# Nanobody substitutions against a bacterial lumazine-binding protein

Target, a bacterial lumazine-binding protein: MTDSEKEAVRKVIQNYIDGTYQGDAKLLRDCFHKNAVMNGYLEEQLLMGGPEPFFENIENNPSMAEGGAPYKGEIASIDVVGNVASVTLKETGFGGSMAFTDYFHLIKEAGQWKIISKTFTTE

Starting nanobody, numbered sequentially along the chain: QVQLQESGGGLVQAGGSLRLSCAVSGIPVSSASNYWYRQAPGKQRELVAIIFRVGFIIYADSAKGRFTISRDNTKNTVYLQMDNLKPEDTAVYYCNARREGVEYWGQGTQVTVSS

Backbone model:
């Protein structure tokens, strides 16, 4: 039961990783709850709000996969308690050389895990 | 020596368009995050748009859908295309570059939108 929930959460985060690399904004949108927030530091700039600017940038630019970027995502931890979860993701090679740490919170609603919060920083 | 020089401001009627340029010297434009700010008389300077080193773009709510930031690495220049201009867009527009913890500012260019 808990192992199957961890794998379901892992799949959502893997879809996030894949969508980010392939430039698949539809896949990314499906990862996030409609009310999700996305806050953090991109380079030196604090960004507060929702994830739509991220989706738009993914959609409106050539994908990292098309450019051959050395992007990798590593799930450092997954913790599931009932219908809520947290995940730490380490991204490297973003846009060539950028690294991020992402803290996700997820909720299970109507049988589906969705990201409700991403808090992130450029390293 | 890093220098930023804005140009392309002027007087335009409401509904019109202008393209601002920020010529960058001393660093490759692609090595920095590039910002446009504006300041209207009696108001605090506000962010208009950002283009990050990685190419991601963020707009302030007041600019979204009407303004487009871009850069040309060959000309080492950052642009702000401003469409459907309103009197509320009247301000001095400044370009800014941030690189390795250091900020560089241009001198500003006046944009005046008449009704």

All structures and binding outcomes here are computed, and none is measured.

## Tyr35His/Gly55Asp

In the starting binder, CDR1 Tyr35 grazes target Gln45, and CDR2 Gly55 grazes target Asn57 and Asn61. The calculation disfavors this pair. His35 still grazes Gln45, while Asp55 reaches only Asn57. Binder Arg53 gains packing on target Met98, but binder Phe56 loses target Phe94, possibly a costly exchange.

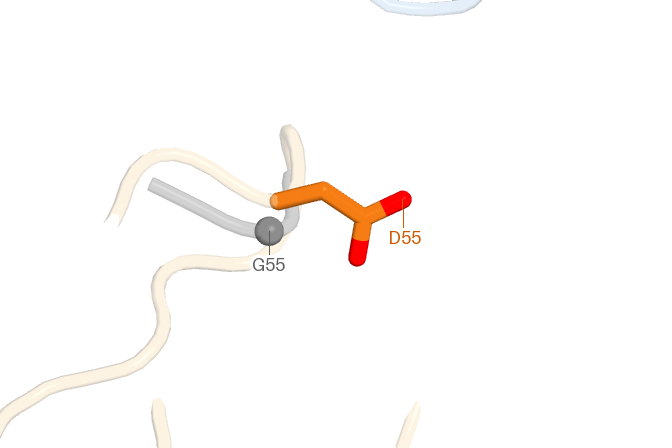
Gly55Asp, with no target residue near enough to draw; close-ups show old side chains gray, new ones orange and target residues blue. Dashes in these pictures mark polar contacts in a single prediction; the description keeps to bonds found in a majority of the models.

## Phe52Tyr/Phe56Ile

Both phenylalanines are in CDR2: Phe52 packs against target Leu42, Glu43, Gln45 and Leu47, and Phe56 against target Leu42, Phe54, Asn57 and Phe94. The design is strongly disfavored and cannot be placed reliably on the target. An added hydroxyl or a lost ring may spoil the fit to this largely hydrophobic surface.

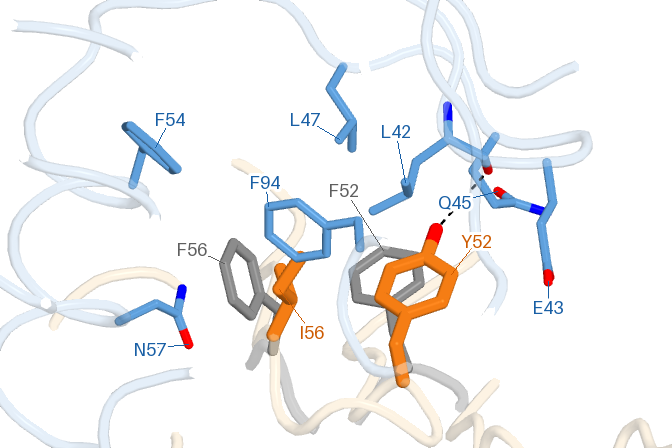
Phe52Tyr/Phe56Ile with target Leu42, Leu47, Phe54 and Phe94.

## Tyr35Phe/Phe52Gly/Arg53Lys

Besides Tyr35 and Phe52, this changes CDR2 Arg53, which meets target Glu43 through packing, a salt bridge and a backbone hydrogen bond. The calculation disfavors it heavily, leaving the binding mode uncertain. Lysine keeps the charge, so losing the Phe52 ring is a plausible main cause, though it is not isolated.

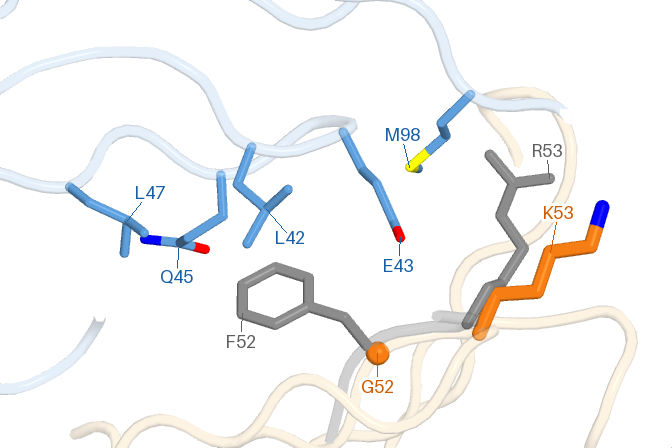
Phe52Gly/Arg53Lys laid onto the earlier pose, with target Leu42, Glu43, Gln45 and Leu47.

## Ser33Asp/Ile50Tyr/Arg98Trp

CDR1 Ser33 hydrogen-bonds to target Glu43, CDR2 Ile50 rests on target Gln45, and CDR3 Arg98 brushes target Glu44 and Gln45. This combination is also strongly disfavored, with no dependable pose. It adds an acid and removes a positive charge near two glutamates, and the two new rings may crowd the interface.

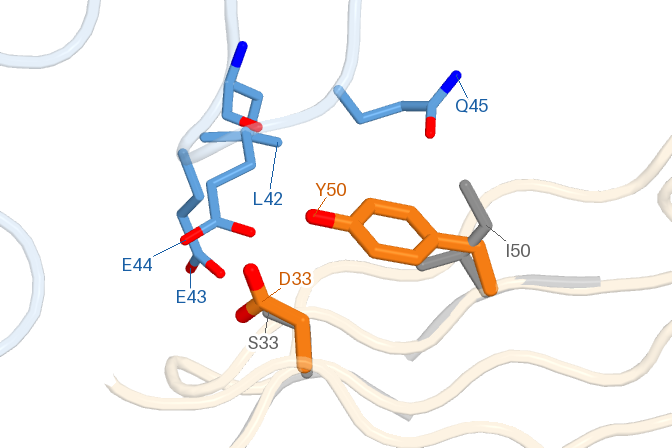
Ser33Asp/Ile50Tyr laid onto the earlier pose, with target Glu43, Glu44 and Gln45.

## Tyr35Glu/Gly55Asp/Ile58Val

Like Tyr35 and Gly55, CDR2 Ile58 makes only light contact, in its case with target Leu47, Pro53 and Asn57. The design is disfavored, and its placement is uncertain. Two added acids may be unwelcome on a target site that is already acidic.

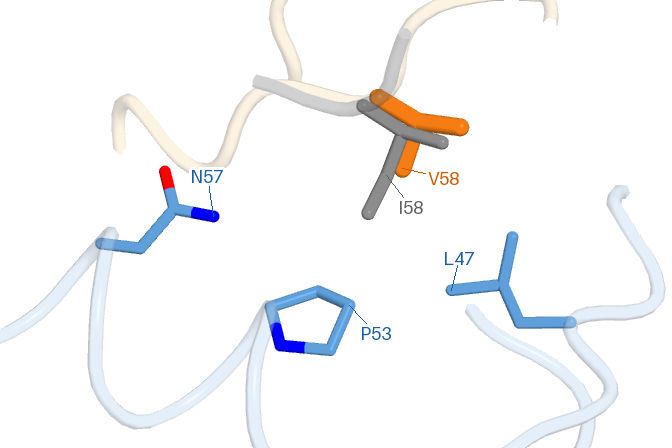
Ile58Val with target Leu47, Pro53 and Asn57.

## Gly55Tyr/Gly101Val

Gly55 lies beside target Asn57 and Asn61, while the backbone of CDR3 Gly101 hydrogen-bonds to target Glu44. Replacing both is disfavored by the calculation, and no reliable complex emerges. Either loop may need glycine's small size or backbone freedom.

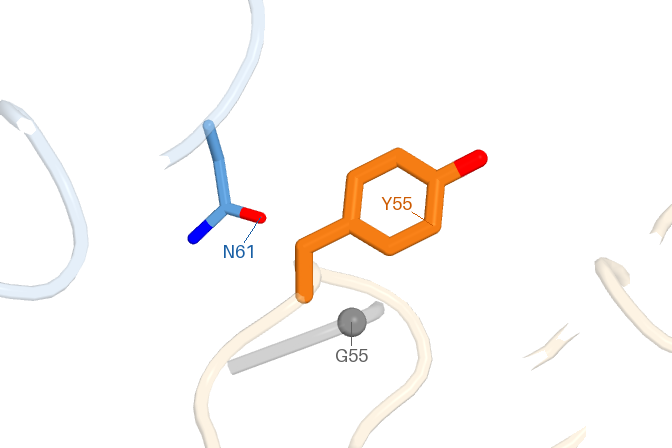
Gly55Tyr with target Asn61.

## Tyr35His/Ile50Leu/Arg53Tyr

Tyr35 and Ile50 both meet target Gln45, and Arg53 pairs with target Glu43. The calculation disfavors the trio by a wide margin and offers no trustworthy pose. Tyrosine cannot form the salt bridge, although changes around Gln45 could also contribute.

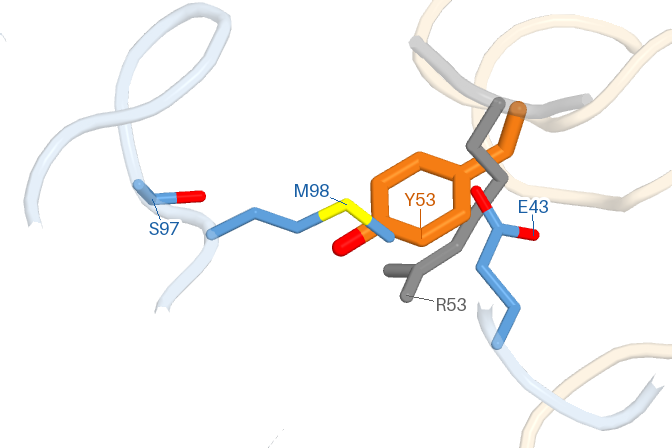
Arg53Tyr laid onto the earlier pose, with target Glu43, Ser97 and Met98.

## Arg53Asn/Phe56Trp

Arg53 supplies the charge opposite target Glu43, and Phe56 sits against target Leu42, Phe54, Asn57 and Phe94. This pair is disfavored, with its pose unresolved. Asparagine is short and neutral, and tryptophan may fit the phenylalanine's site poorly.

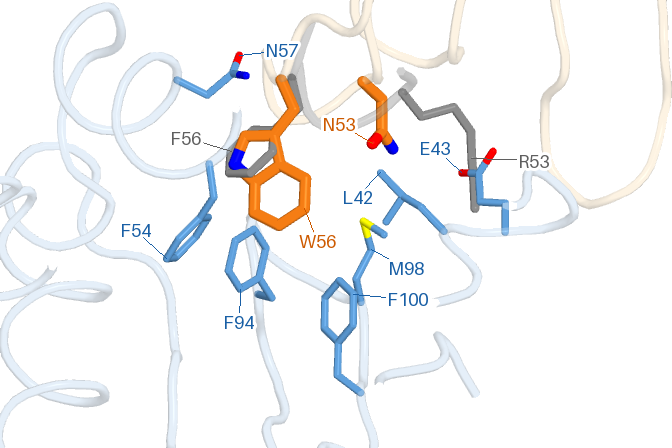
Arg53Asn/Phe56Trp with target Leu42, Glu43, Phe54 and Phe94.

## Val54Met/Phe56Leu

CDR2 Val54 packs on target Met98, next to the patch that binder Phe56 covers. The calculation disfavors the design and cannot position it with confidence. Both replacements are hydrophobic, which suggests that shape matters here too.

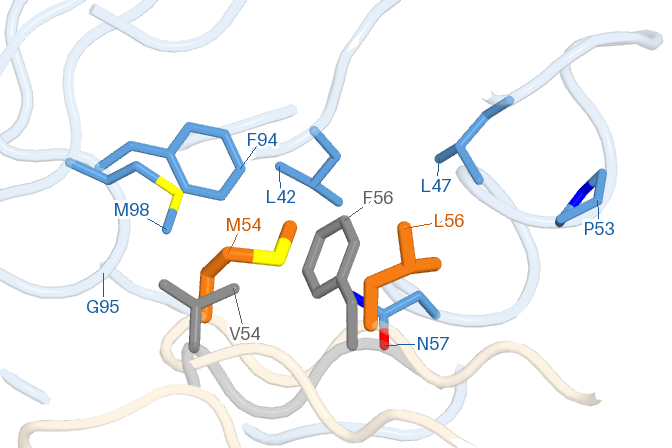
Val54Met/Phe56Leu with target Leu42, Asn57, Phe94 and Met98.

## Ile57Leu/Glu100Asp

CDR2 Ile57 makes a backbone hydrogen bond to target Asn57, and CDR3 Glu100 skims target Glu44. The pair is favored over the starting design and becomes the running best. Leu57 keeps the bond and Asp100 the light touch, so their own contacts do not explain the gain.

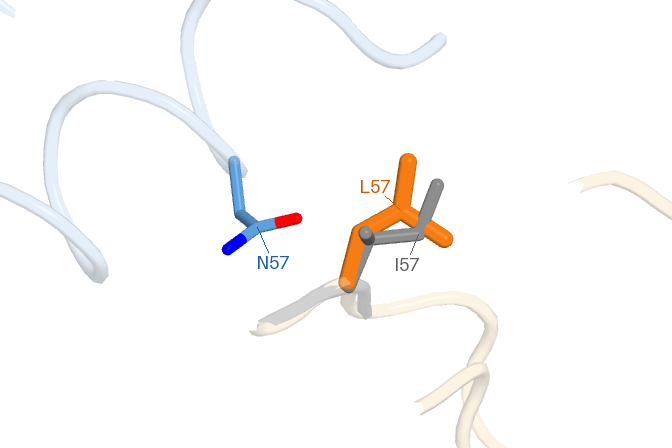
Ile57Leu with target Asn57.

## Tyr35His/Phe52Trp/Arg53Leu

In the running best, Tyr35 packs on target Gln45, Phe52 spans target Leu42, Glu43, Gln45 and Leu47, and Arg53 contacts Glu43 by packing and a backbone bond. These substitutions are strongly disfavored, and the pose becomes unreliable. Tryptophan may be too large, and leucine offers the glutamate no countercharge.

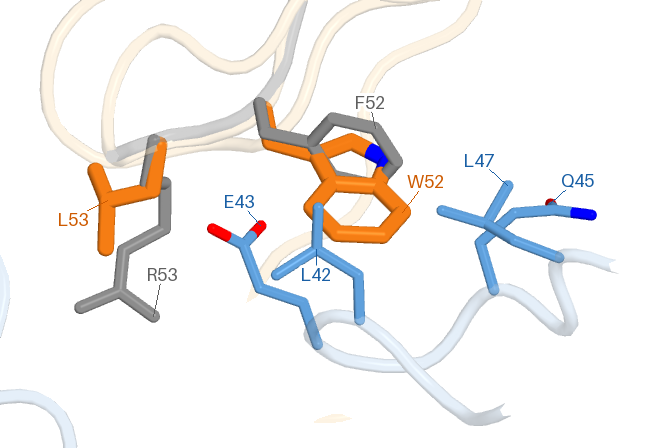
Phe52Trp/Arg53Leu laid onto the earlier pose, with target Leu42, Glu43, Gln45 and Leu47.

## Phe52Leu/Phe56Ser

These two binder rings flank target Leu42 and between them reach target Leu47, Phe54 and Phe94. The calculation heavily disfavors replacing them and finds no convincing placement. Leucine and serine probably cover too little of the nonpolar surface.

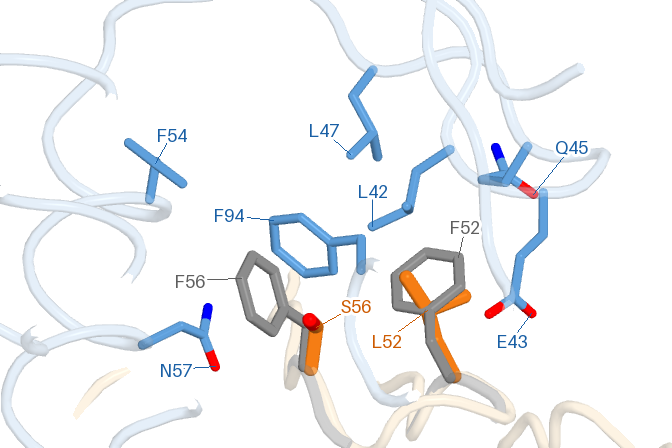
Phe52Leu/Phe56Ser laid onto the earlier pose, with target Leu42, Leu47, Phe54 and Phe94.

## Asp100Lys/Gly101His

Asp100 skims target Glu44, to which Gly101 makes its backbone bond. The design is disfavored relative to the running best. Lys100 finds no lasting contact, while His101 hydrogen-bonds to and packs on Glu44. However, binder Arg53 loses its packing on target Glu43, and binder Val54 loses a backbone bond to Glu43 and packing on target Phe94. The local gain may come at CDR2's expense.

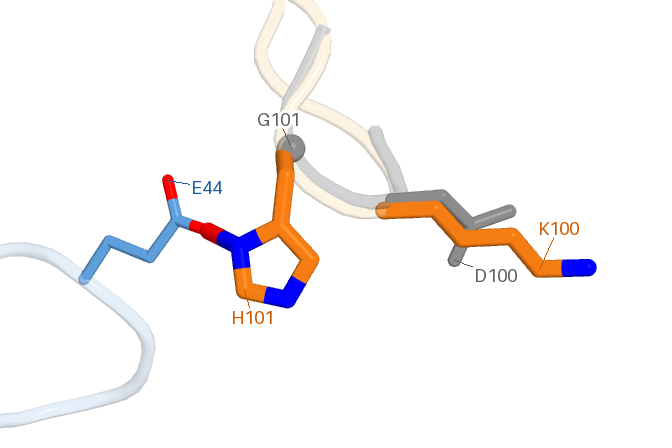
Asp100Lys/Gly101His with target Glu44.

## Tyr35Phe/Phe52Tyr/Gly101Arg

Tyr35 and Phe52 share target Gln45, and Gly101 bonds to target Glu44. The calculation strongly disfavors this set, with no credible pose. Arginine's charge does not rescue it. As in the earlier Phe52Tyr design, the hydroxyl is a suspect, but again it is not tested alone.

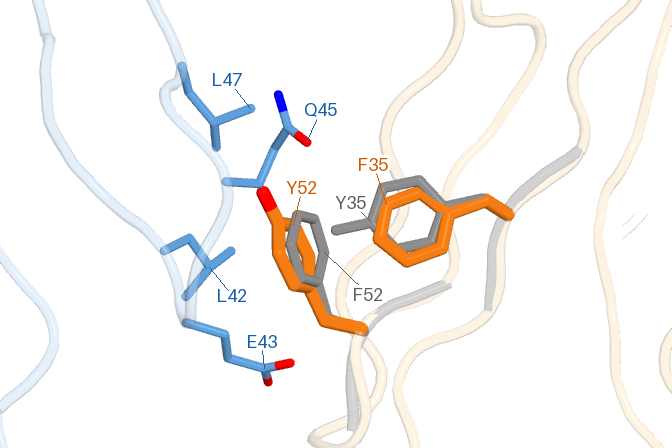
Tyr35Phe/Phe52Tyr laid onto the earlier pose, with target Leu42, Glu43, Gln45 and Leu47.

## Val54Ile/Ile58His

Val54 packs on target Phe94 and Met98 and makes a backbone bond to target Glu43, while binder Ile58 rests on target Leu47. The calculation favors this pair, which joins Ile57Leu/Glu100Asp in the running best. Both new residues keep the packing, but the backbone bond disappears. Binder Phe52 also loses Leu47, and Arg53 loses its backbone bond and packing with Glu43. Isoleucine may fill the hydrophobic patch better, though the contacts do not account for the improvement.

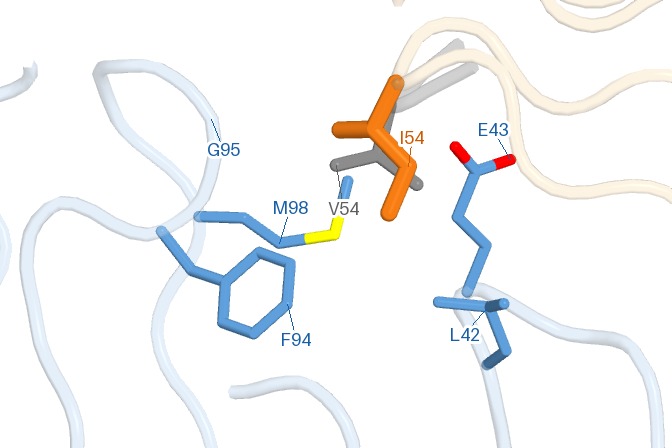
Val54Ile with target Leu42, Glu43, Phe94 and Met98.

## Ser33Asn/Ile54Trp/Phe56Leu

Ser33 bonds to target Glu43, Ile54 covers target Phe94 and Met98, and Phe56 now touches target Ile58 as well as its earlier partners. The design is strongly disfavored and has no reliable pose. Tryptophan may overfill one site while leucine underfills its neighbor.

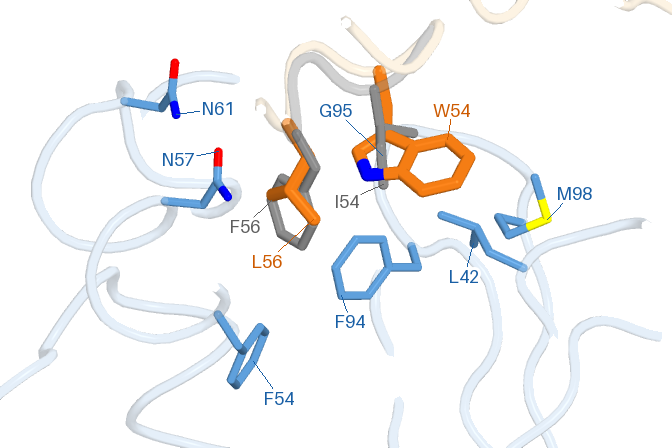
Ile54Trp/Phe56Leu with target Leu42, Phe54, Phe94 and Met98.

## Ser33Ala/Asn34Met/Arg98Lys

Ser33 hydrogen-bonds to target Glu43, CDR1 Asn34 has no persistent target contact, and binder Arg98 now forms a salt bridge with target Glu44. The trio is favored by the calculation and is carried into the running best. Ala33 and Lys98 only graze their glutamates, and Met34 stays out of contact. Elsewhere, binder Tyr35 gains a hydrogen bond to target Gln45, Phe52 regains target Leu47, and Arg53 recovers its backbone bond to Glu43. Better seating of the loops may outweigh the two lost polar interactions.

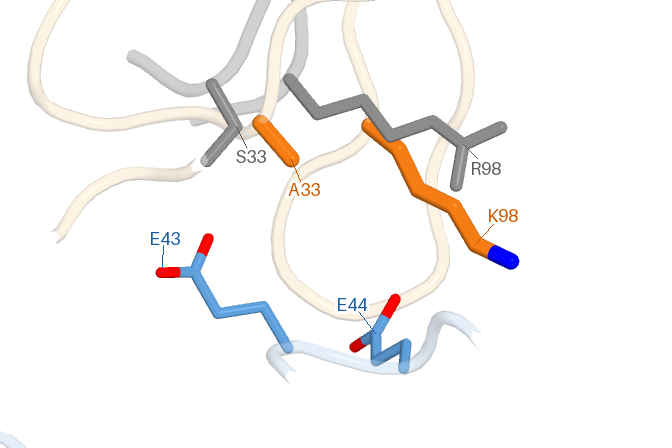
Ser33Ala/Arg98Lys with target Glu43 and Glu44.

## Phe56Trp/His58Thr

Phe56 packs on target Leu42, Phe54, Asn57 and Phe94, and His58 on target Leu47. The calculation disfavors the pair, so the running best stands. Trp56 trades Leu42 for target Ile58, and Thr58 only brushes Leu47. Looser packing on the two leucines is a likely cost.

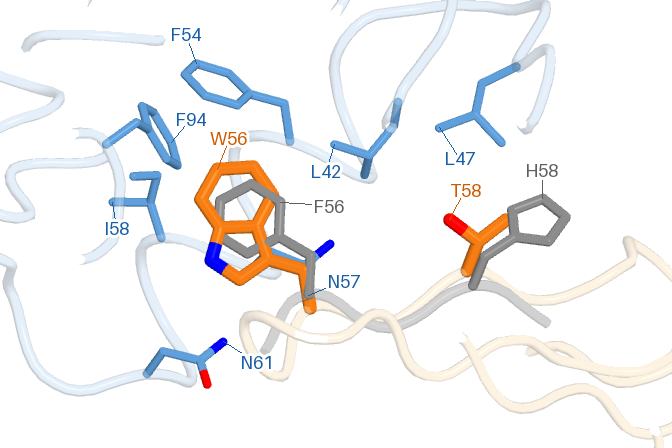
Phe56Trp/His58Thr with target Leu42, Leu47, Phe54, Ile58 and Phe94.

## What the predictions favor on this target

The best design overall carries Ser33Ala/Asn34Met/Val54Ile/Ile57Leu/Ile58His/Arg98Lys/Glu100Asp. It is strongly favored over the start, and its interface is predicted with confidence.

Final nanobody: QVQLQESGGGLVQAGGSLRLSCAVSGIPVSSAAMYWYRQAPGKQRELVAIIFRIGFLHYADSAKGRFTISRDNTKNTVYLQMDNLKPEDTAVYYCNAKRDGVEYWGQGTQVTVSS

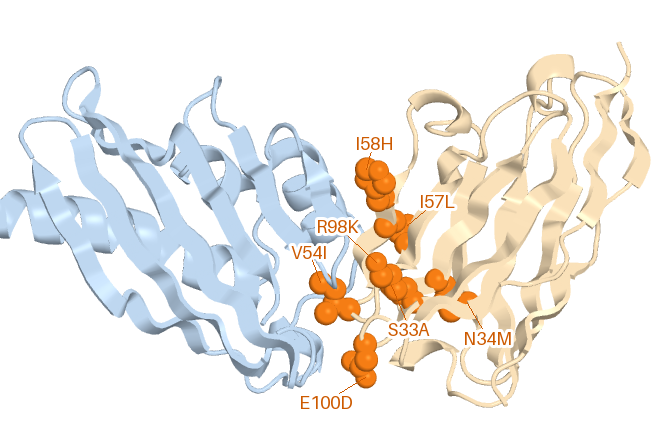
The final complex, with the target pale blue, the binder pale orange and side chains that differ from the start as orange spheres.

Every design changes several residues, so the preferences at single positions are inferences. CDR2 carries most of the modelled interface, and the predictions favor keeping both its phenylalanines. Binder Phe52 lies across target Leu42, Glu43, Gln45 and Leu47, and every design that replaces it is strongly disfavored. Binder Phe56 covers target Leu42, Phe54, Asn57 and Phe94, and no design with a smaller or larger residue there is favored.

Around these rings, a medium, branched hydrophobe suits binder position 54, where isoleucine ends up on target Leu42, Phe94 and Met98 with the backbone bond to Glu43 restored. Position 58 appears to need enough bulk to pack on target Leu47, which histidine provides. Binder Ile50 packs on target Gln45 and Tyr35 hydrogen-bonds to it, and both are worth keeping.

On the polar side, the predictions favor binder Arg53, which forms a salt bridge and a backbone bond with target Glu43. The backbones of binder Leu57 and Gly101 bond to target Asn57 and Glu44, respectively. The original polar contacts at binder positions 33 and 98 appear dispensable.

The predictions argue against extra acids at binder positions 33, 35 and 55, against replacing Gly55 or Gly101, and against gaining a peripheral contact at the cost of CDR2 packing.